The target is a tyrosine recombinase from Enterobacterales.

Target sequence: MPNRRYLTESEVHRLLVAAKQGRNPERDCCLIWMCYIHGCRVSEISHWRLSDVDFASECIYIHRLKNGFSTIHPLYPIEKEVLFSWIAKRSSYKNAESDWVFLSRNGNRISRQVMTPTY

Starting nanobody, numbered sequentially along its chain: QVQLVESGGGLVQAGGSLRLSCAASGSISRYLVMGWYRQAPGKQRELVAVITIVGKTIYADSVEGRSTISSDNAKNTVYLQLSSLKPEDTAVYYCNAMLQFRSPDDDKAQYWGQGTQVTVSS

Predicted starting complex, target first:
Amino acid sequence: MPNRRYLTESEVHRLLVAAKQGRNPERDCCLIWMCYIHGCRVSEISHWRLSDVDFASECIYIHRLKNGFSTIHPLYPIEKEVLFSWIAKRSSYKNAESDWVFLSRNGNRISRQVMTPTY
Amino acid sequence: QVQLVESGGGLVQAGGSLRLSCAASGSISRYLVMGWYRQAPGKQRELVAVITIVGKTIYADSVEGRSTISSDNAKNTVYLQLSSLKPEDTAVYYCNAMLQFRSPDDDKAQYWGQGTQVTVSS
């Protein structure tokens, strides 16, 4: 599998500007920050669950389905801020009772196509 | 275990007002987001209003300008004041709460009350 290039600070800035002009600025800005800081693909972050987020301890608990191992990822202050802003707005999306952190407007787990300019 | 108890529903004439209450088990500081959803017969459950742990509020367009959500931390209670009620506001209103984190005793990140009926007569 080819390695994905990490986002540069300049690329992140351009993506954030574009996301703020889009239809889902809070969600997409949160996604971009998570990809940048954790070096993760959208396909990985799209599987995050609310049940695995600990806002009080400022971390995310990620399960590896195939291997059964779990890893704990700290949340930087900017991540906590953008995630909180998204979670508040998420209340207005369809199927907000879902455990998926990231939702499409239709209430489904977000897909790569929703974020065409992201990885 | 999280328990949410709604109250304050009932029958009211169009143009009237109601205040709904949602009493939460334990300290309200456990919850990142609390609020109200409603479901009319044959329709999907929809947002009415939410309030966050830092006091930020979000309202659905259908109730903006006619509703106020607030919290009373001493009573562990969230309130929804609805005014200028219309027949289309008739629905079961559900309290919802999202935890800041799951403890071993919590089976979910979100919890719902049993609902309270609001009926607006024309």
């Amino acid at each position: 599998m080819p390695n994905r290039r990490y986002l540069t600070e300049s690329e992140v800035h351009r993506l954030l500007v574009a996301a703020k002009q889009g239809r889902n600025p809070e969600r997409d800005c949160c996604l971009i920050w998570m990809c940048y800081i954790h070096g993760c693909r959208v396909s990985e972050i799209s599987h995050w669950r609310l049940s695995d987020v600990d806002f009080a301890s400022e971390c995310i608990y990620i399960h590896r389905l195939k291997n059964g191992f779990s890893t704990i990822h700290p949340l930087y202050p900017i991540e906590k801020e953008v995630l909180f802003s998204w979670i508040a707005k998420r209340s207005s999306y369809k199927n907000a009772e879902s455990d998926w952190v990231f939702l499409s407007r239709n209430g489904n787990r977000i897909s790569r196509q929703v974020m065409t300019p992201t990885y | 275990q999280v328990q949410l108890v709604e109250s304050g529903g009932g029958l009211v004439q169009a143009g009237g007002s109601l205040r709904l209450s949602c009493a939460a088990s334990g300290s309200i500081s456990r919850y990142l987001v609390m609020g109200w959803y409603r479901q009319a017969p044959g329709k999907q459950r929809e947002l009415v209003a939410v309030i966050t742990i830092v006091g930020k509020t979000i309202y659905a367009d259908s109730v903006e300008g006619r509703s106020t959500i607030s919290s009373d931390n001493a009573k562990n209670t969230v309130y929804l004041q609805l005014s200028s009620l219309k027949p289309e506001d008739t629905a079961v209103y559900y309290c919802n709460a999202m935890l800041q984190f799951r403890s071993p005793d919590d089976d979910k990140a979100q919890y719902w009350g049993q609902g309270t009926q609001v009926t607006v007569s024309s």

Every structure and binding outcome here is computed rather than measured.

## Round 1: Gln110His

We begin in the binder's CDR3, where Gln110 hydrogen-bonds to the backbone of target Ala96 and rests against Glu97. The Gln110His change is predicted to hurt binding badly. No reliable complex emerges, perhaps because the rigid ring cannot place a hydrogen-bond donor where glutamine does. The starting nanobody remains our parent sequence.

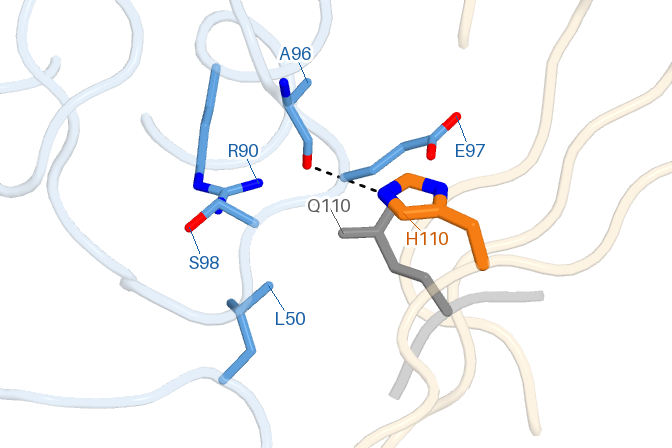
Gln110His near target Ala96 and Glu97, with the old side chain gray, the new one orange and target residues blue. Each close-up shows one of several predicted models, with close polar atoms joined by dashes; some don't hold up in repeat predictions, and the text doesn't count them.

## Round 2: Phe101Met

In the same loop, Phe101 lies against target Asp54 and Ala56. With Phe101Met introduced, predicted affinity falls sharply, and the binder's placement becomes uncertain. In this parent sequence, a flexible chain may be a poor substitute for a flat ring.

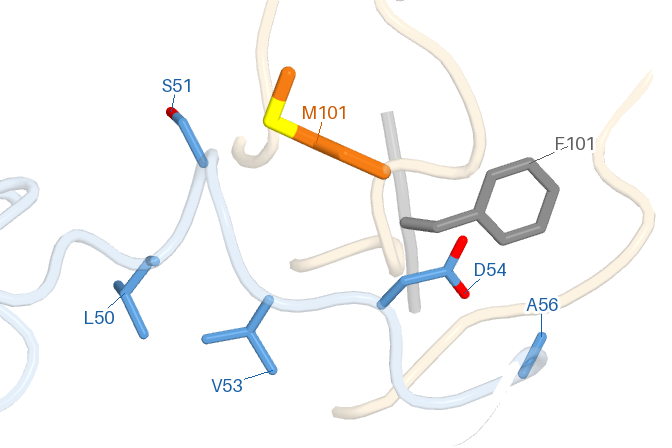
Phe101Met laid onto the parent sequence's pose, near target Asp54 and Ala56.

## Round 3: Gln110Asn

Now we shorten Gln110, the partner of target Ala96 and Glu97, while keeping its amide. With Gln110Asn, the binder may well bind far less avidly, the prediction says. There are no dependable contacts to inspect, but an amide one carbon shorter could fall short of the target backbone.

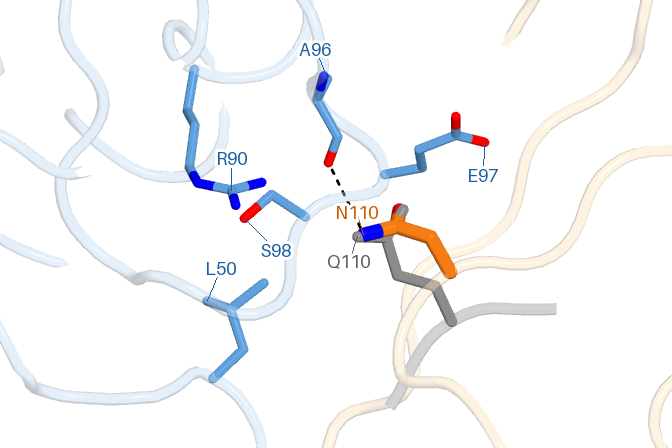
Gln110Asn beside target Ala96, Glu97 and Ser98.

## Round 4: Phe101Asn

Here a small polar amide replaces the ring touching target Asp54 and Ala56. The binder with Phe101Asn is expected to bind much less avidly than the parent sequence. It finds no convincing position, suggesting that the interface, as it stands, depends on that ring.

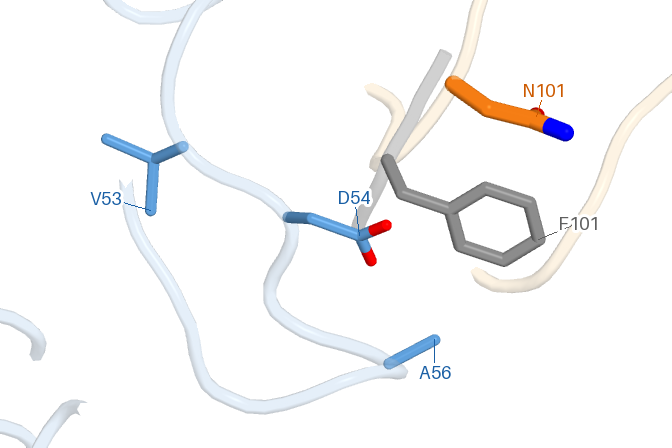
Phe101Asn with target Val53, Asp54 and Ala56.

## Round 5: Gln100Leu

Next door in CDR3, the backbone of Gln100 hydrogen-bonds to that of target Phe55. If Gln100Leu is introduced, binding is predicted to weaken greatly, leaving the complex poorly defined. Leucine has the same backbone groups, so the trouble may be a hydrophobic side chain where a polar one fits better.

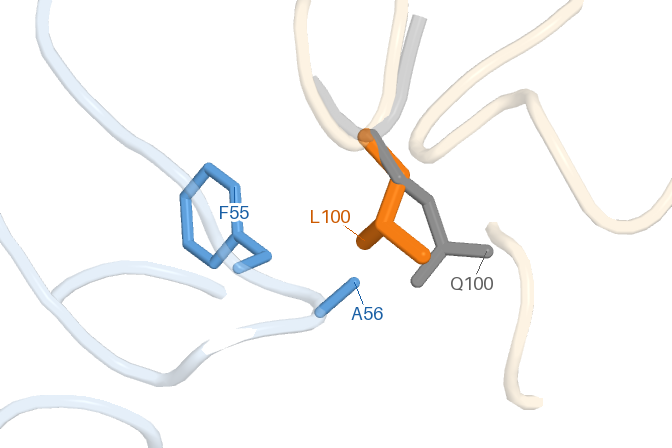
Gln100Leu beside target Phe55 and Ala56.

## Round 6: Ala109Pro

Further along CDR3, Ala109 sits against target Leu50 and Ser51. The Ala109Pro change severely hurts modelled binding, and no trustworthy arrangement results. Proline restricts the backbone and removes its amide hydrogen, either of which might distort the loop.

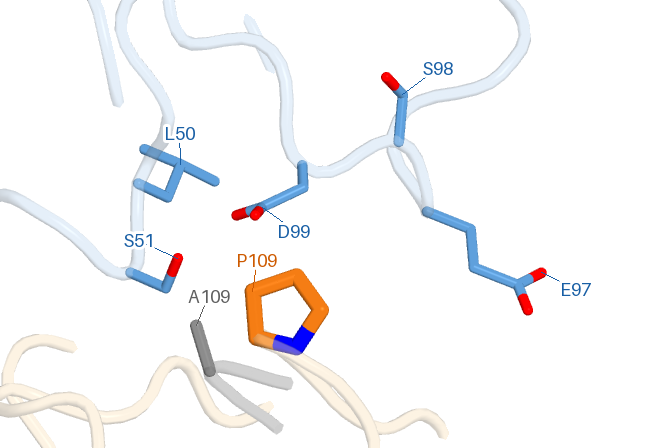
Ala109Pro near target Leu50, Ser51 and Glu97.

## Round 7: Leu32Thr and Met98Trp

Two changes come together. Leu32 in CDR1 touches target Phe55 and Phe84, while Met98 in CDR3 touches target Leu50 and Ile87. With Leu32Thr and Met98Trp introduced, computed affinity drops steeply and the binding mode is unclear. Threonine may give up hydrophobic contact, or tryptophan may crowd its neighbours; we cannot separate the two.

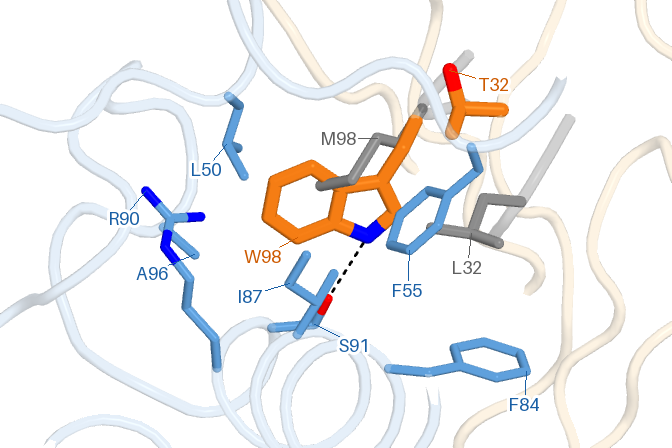
Leu32Thr and Met98Trp among target Leu50, Phe55, Phe84 and Ile87.

## Round 8: Leu32Val

This time Leu32 alone gives way to a shorter hydrophobic residue opposite target Phe55 and Phe84. With Leu32Val, the modelled binder may well bind less avidly. Its placement is unreliable, but valine plausibly lacks the reach to cover both rings.

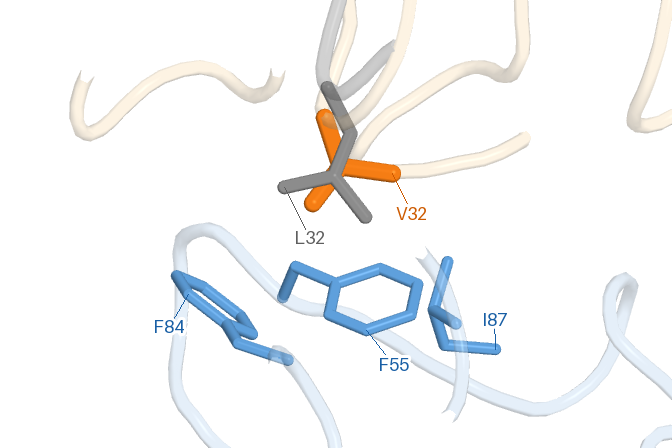
Leu32Val with target Phe55, Phe84 and Ile87.

## Round 9: Leu32Ser and Phe101Gly

Now two side chains shrink: Leu32, against target Phe55 and Phe84, and Phe101, against target Asp54 and Ala56. The binder with Leu32Ser and Phe101Gly should, by prediction, bind far less avidly than the parent sequence. No clear complex forms, and lost packing at either position could be responsible.

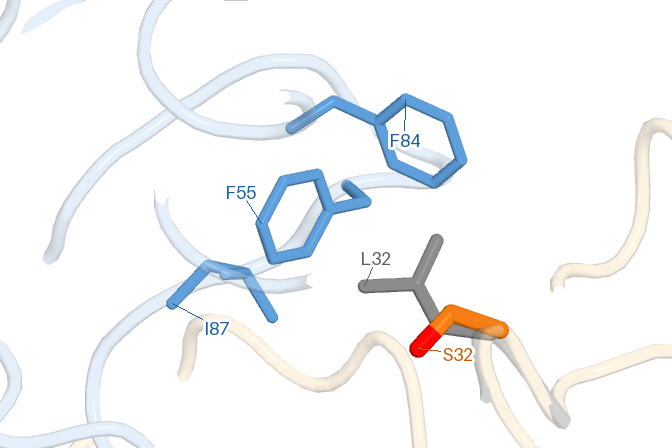
Leu32Ser laid onto the parent sequence's pose, near target Phe55, Phe84 and Ile87.

## Round 10: Gln100Val

We return to Gln100 and its backbone bond to target Phe55. If Gln100Val is introduced, binding is expected to weaken drastically. The geometry is uncertain, though valine, like leucine, removes polarity that this position may need. Our parent sequence is still the starting one.

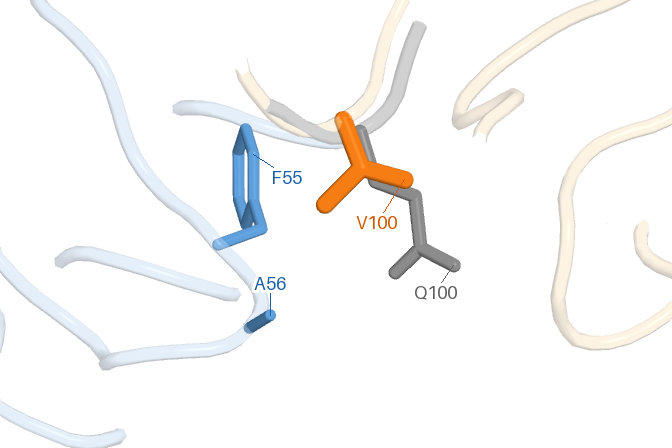
Gln100Val beside target Phe55 and Ala56.

## Round 11: Ile58Asn

Over in CDR2, Ile58 leans on Ala88 in a target helix. The Ile58Asn change greatly helps predicted binding and joins the parent sequence.

Asn58 touches target Ala88 and Lys89 and hydrogen-bonds to the Ala88 backbone, which probably anchors the loop more precisely than isoleucine can. Nearby, binder Thr52 gains contact with target Ala88, and binder Lys56 meets target Phe84 and forms a salt bridge with Glu81. CDR3 gives something up: Met98 loses target Ile87, Phe101 loses target Asp54, and Gln100 loses its backbone bond to target Phe55.

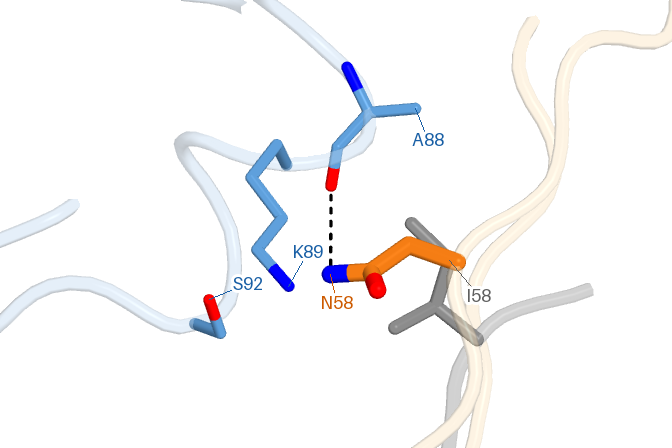
Ile58Asn with target Ala88, Lys89 and Ser92.

## Round 12: Val54Ile and Gln100Asp

Val54 in CDR2 touches target Phe84, while binder Gln100 now touches target Phe55 and bonds to the Val53 backbone. With Val54Ile and Gln100Asp introduced, predicted affinity rises, and we carry both forward.

Binder Ile54 spans target Phe55 and Phe84. Binder Asp100 lies against target Asp54 and Phe55 and hydrogen-bonds to the backbones of Phe55 and Ala56. The added packing and bonding may outweigh repulsion between the two aspartates, but neither change can claim the gain alone.

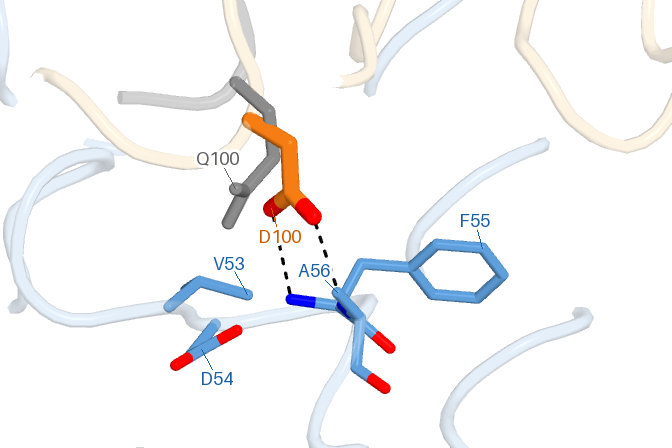
Gln100Asp with target Val53, Asp54, Phe55 and Ala56.

## Round 13: Phe101Tyr

In this parent sequence, Phe101 is back against target Asp54. With Phe101Tyr, the predicted binder may well bind about as before. The ring now meets target Leu50 and Ser51, apparently an even trade, and phenylalanine stays.

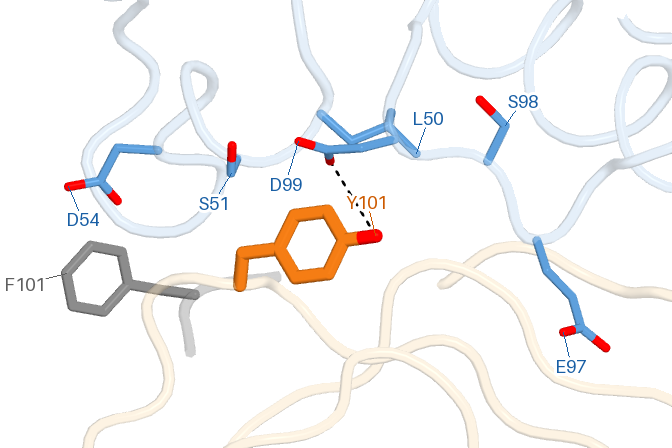
Phe101Tyr near target Leu50, Ser51 and Asp54.

## Round 14: Phe101Asn

Asparagine again replaces the ring beside target Asp54. The binder with Phe101Asn is expected to bind about as avidly as the parent sequence, which we keep.

Asn101 only grazes target Ser51 and Val53, while binder Lys56 and Trp112 pick up target Ser85 and Glu97, respectively. Recall how costly this change is in round 4. The changes adopted since then seem to make the ring dispensable.

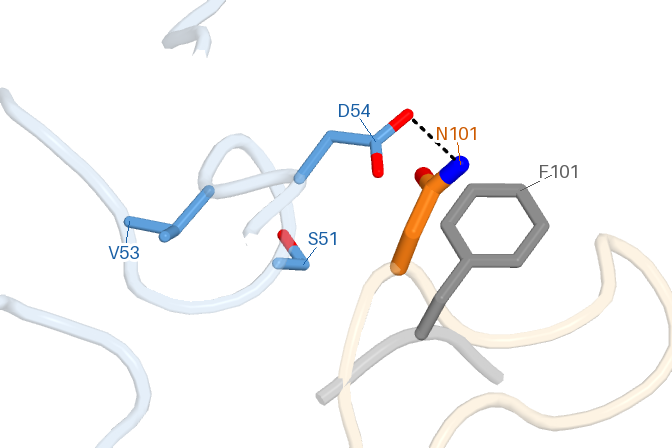
Phe101Asn near target Ser51, Val53 and Asp54.

## Round 15: Val50Leu

Val50 in CDR2 sits against the target helix at Ala88 and Ser91. If Val50Leu is introduced, modelled binding weakens severely, with no credible docked arrangement. Those small target residues may bring the helix too close to admit a longer side chain.

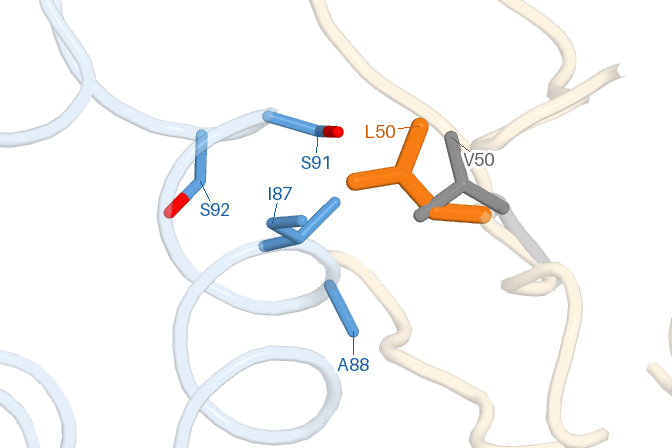
Val50Leu laid onto the parent sequence's pose, near target Ala88 and Ser91.

## Round 16: Asp100Tyr

Binder Asp100 bonds to the backbones of target Phe55 and Ala56, close to the negative charge of target Asp54. The Asp100Tyr change hurts predicted binding, so aspartate stays.

Tyrosine covers target Val53, Asp54 and Phe55, and binder Lys56 gains target Ser85, but both hydrogen bonds disappear. They seem to be worth more than the added packing and relief from repulsion.

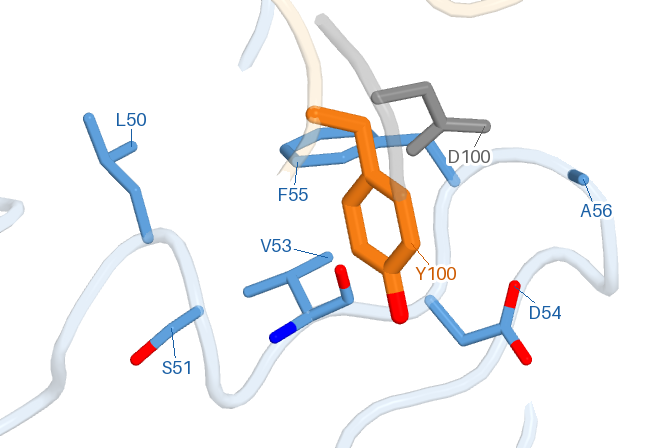
Asp100Tyr with target Val53, Asp54, Phe55 and Ala56.

## Round 17: Thr52Tyr

Thr52 in CDR2 nestles against target Phe84 and Ala88. With Thr52Tyr introduced, computed affinity plunges. The binder has no well-defined position, plausibly because the large ring cannot fit between loop and helix.

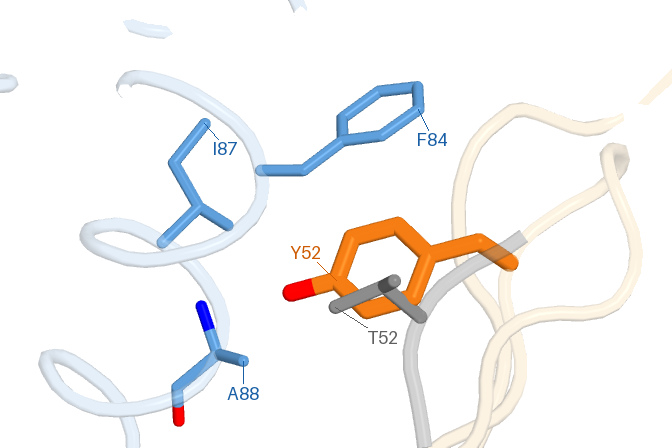
Thr52Tyr beside target Phe84, Ile87 and Ala88.

## Round 18: Met98Arg

Back in CDR3, Met98 touches target Leu50. With Met98Arg, the binder may well bind more avidly, according to the prediction, and we keep the change.

Arginine retains the Leu50 contact, hydrogen-bonds to the backbones of target Ala96, Glu97 and Ser98, and forms a salt bridge with Asp99. That probably outweighs the positive charge of target Arg90 nearby. Binder Leu32 gains target Val53 and binder Lys56 gains target Ser85, while binder Asp100 loses its bond to target Ala56 and binder Gln110 leaves target Glu97.

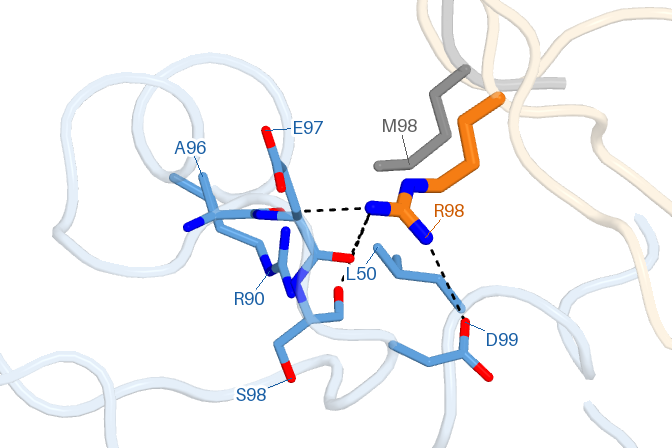
Met98Arg with target Leu50, Arg90 and Ala96 through Asp99.

## What this target wants

The best design carries Val54Ile, Ile58Asn, Met98Arg and Gln100Asp. Its interface is confidently modelled, and it is predicted to bind far better than the starting nanobody.

Final sequence: QVQLVESGGGLVQAGGSLRLSCAASGSISRYLVMGWYRQAPGKQRELVAVITIIGKTNYADSVEGRSTISSDNAKNTVYLQLSSLKPEDTAVYYCNARLDFRSPDDDKAQYWGQGTQVTVSS

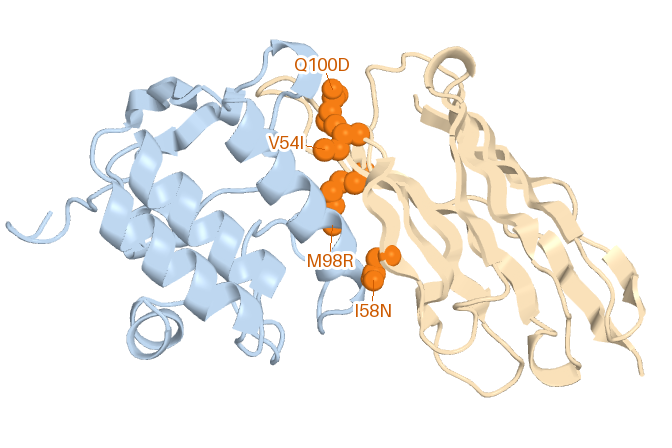
The final complex, with the target pale blue, the binder pale orange and side chains that differ from the start as orange spheres.

The predictions favor hydrophobic cover for target Phe55 and Phe84, supplied collectively by binder Leu32, Ile53 and Ile54. Along the target helix, they favor compact side chains at binder positions 50 and 52, with Lys56 opposite target Glu81 and framework Leu47 against target Ser91 and Ser92.

They also favor polar groups that reach the target's backbone. Binder Asn58 does this at target Ala88 and, in the final model, also bonds to Ser91 and Ser92. Binder Arg98 does it in the acidic loop from target Ala96 to Asp99. Binder position 100 appears to prefer glutamine or aspartate, although the final Asp100 rests on target Phe55 without its earlier hydrogen bonds.

The predictions argue against shortening binder Leu32, enlarging positions 50 or 52, putting hydrophobic or aromatic residues at 100, or placing proline at 109. Binder Phe101 and Gln110 are both sensitive at the start, yet the first later tolerates replacement and the second drops out of the final interface. So a position's needs are worth testing again whenever the parent sequence changes.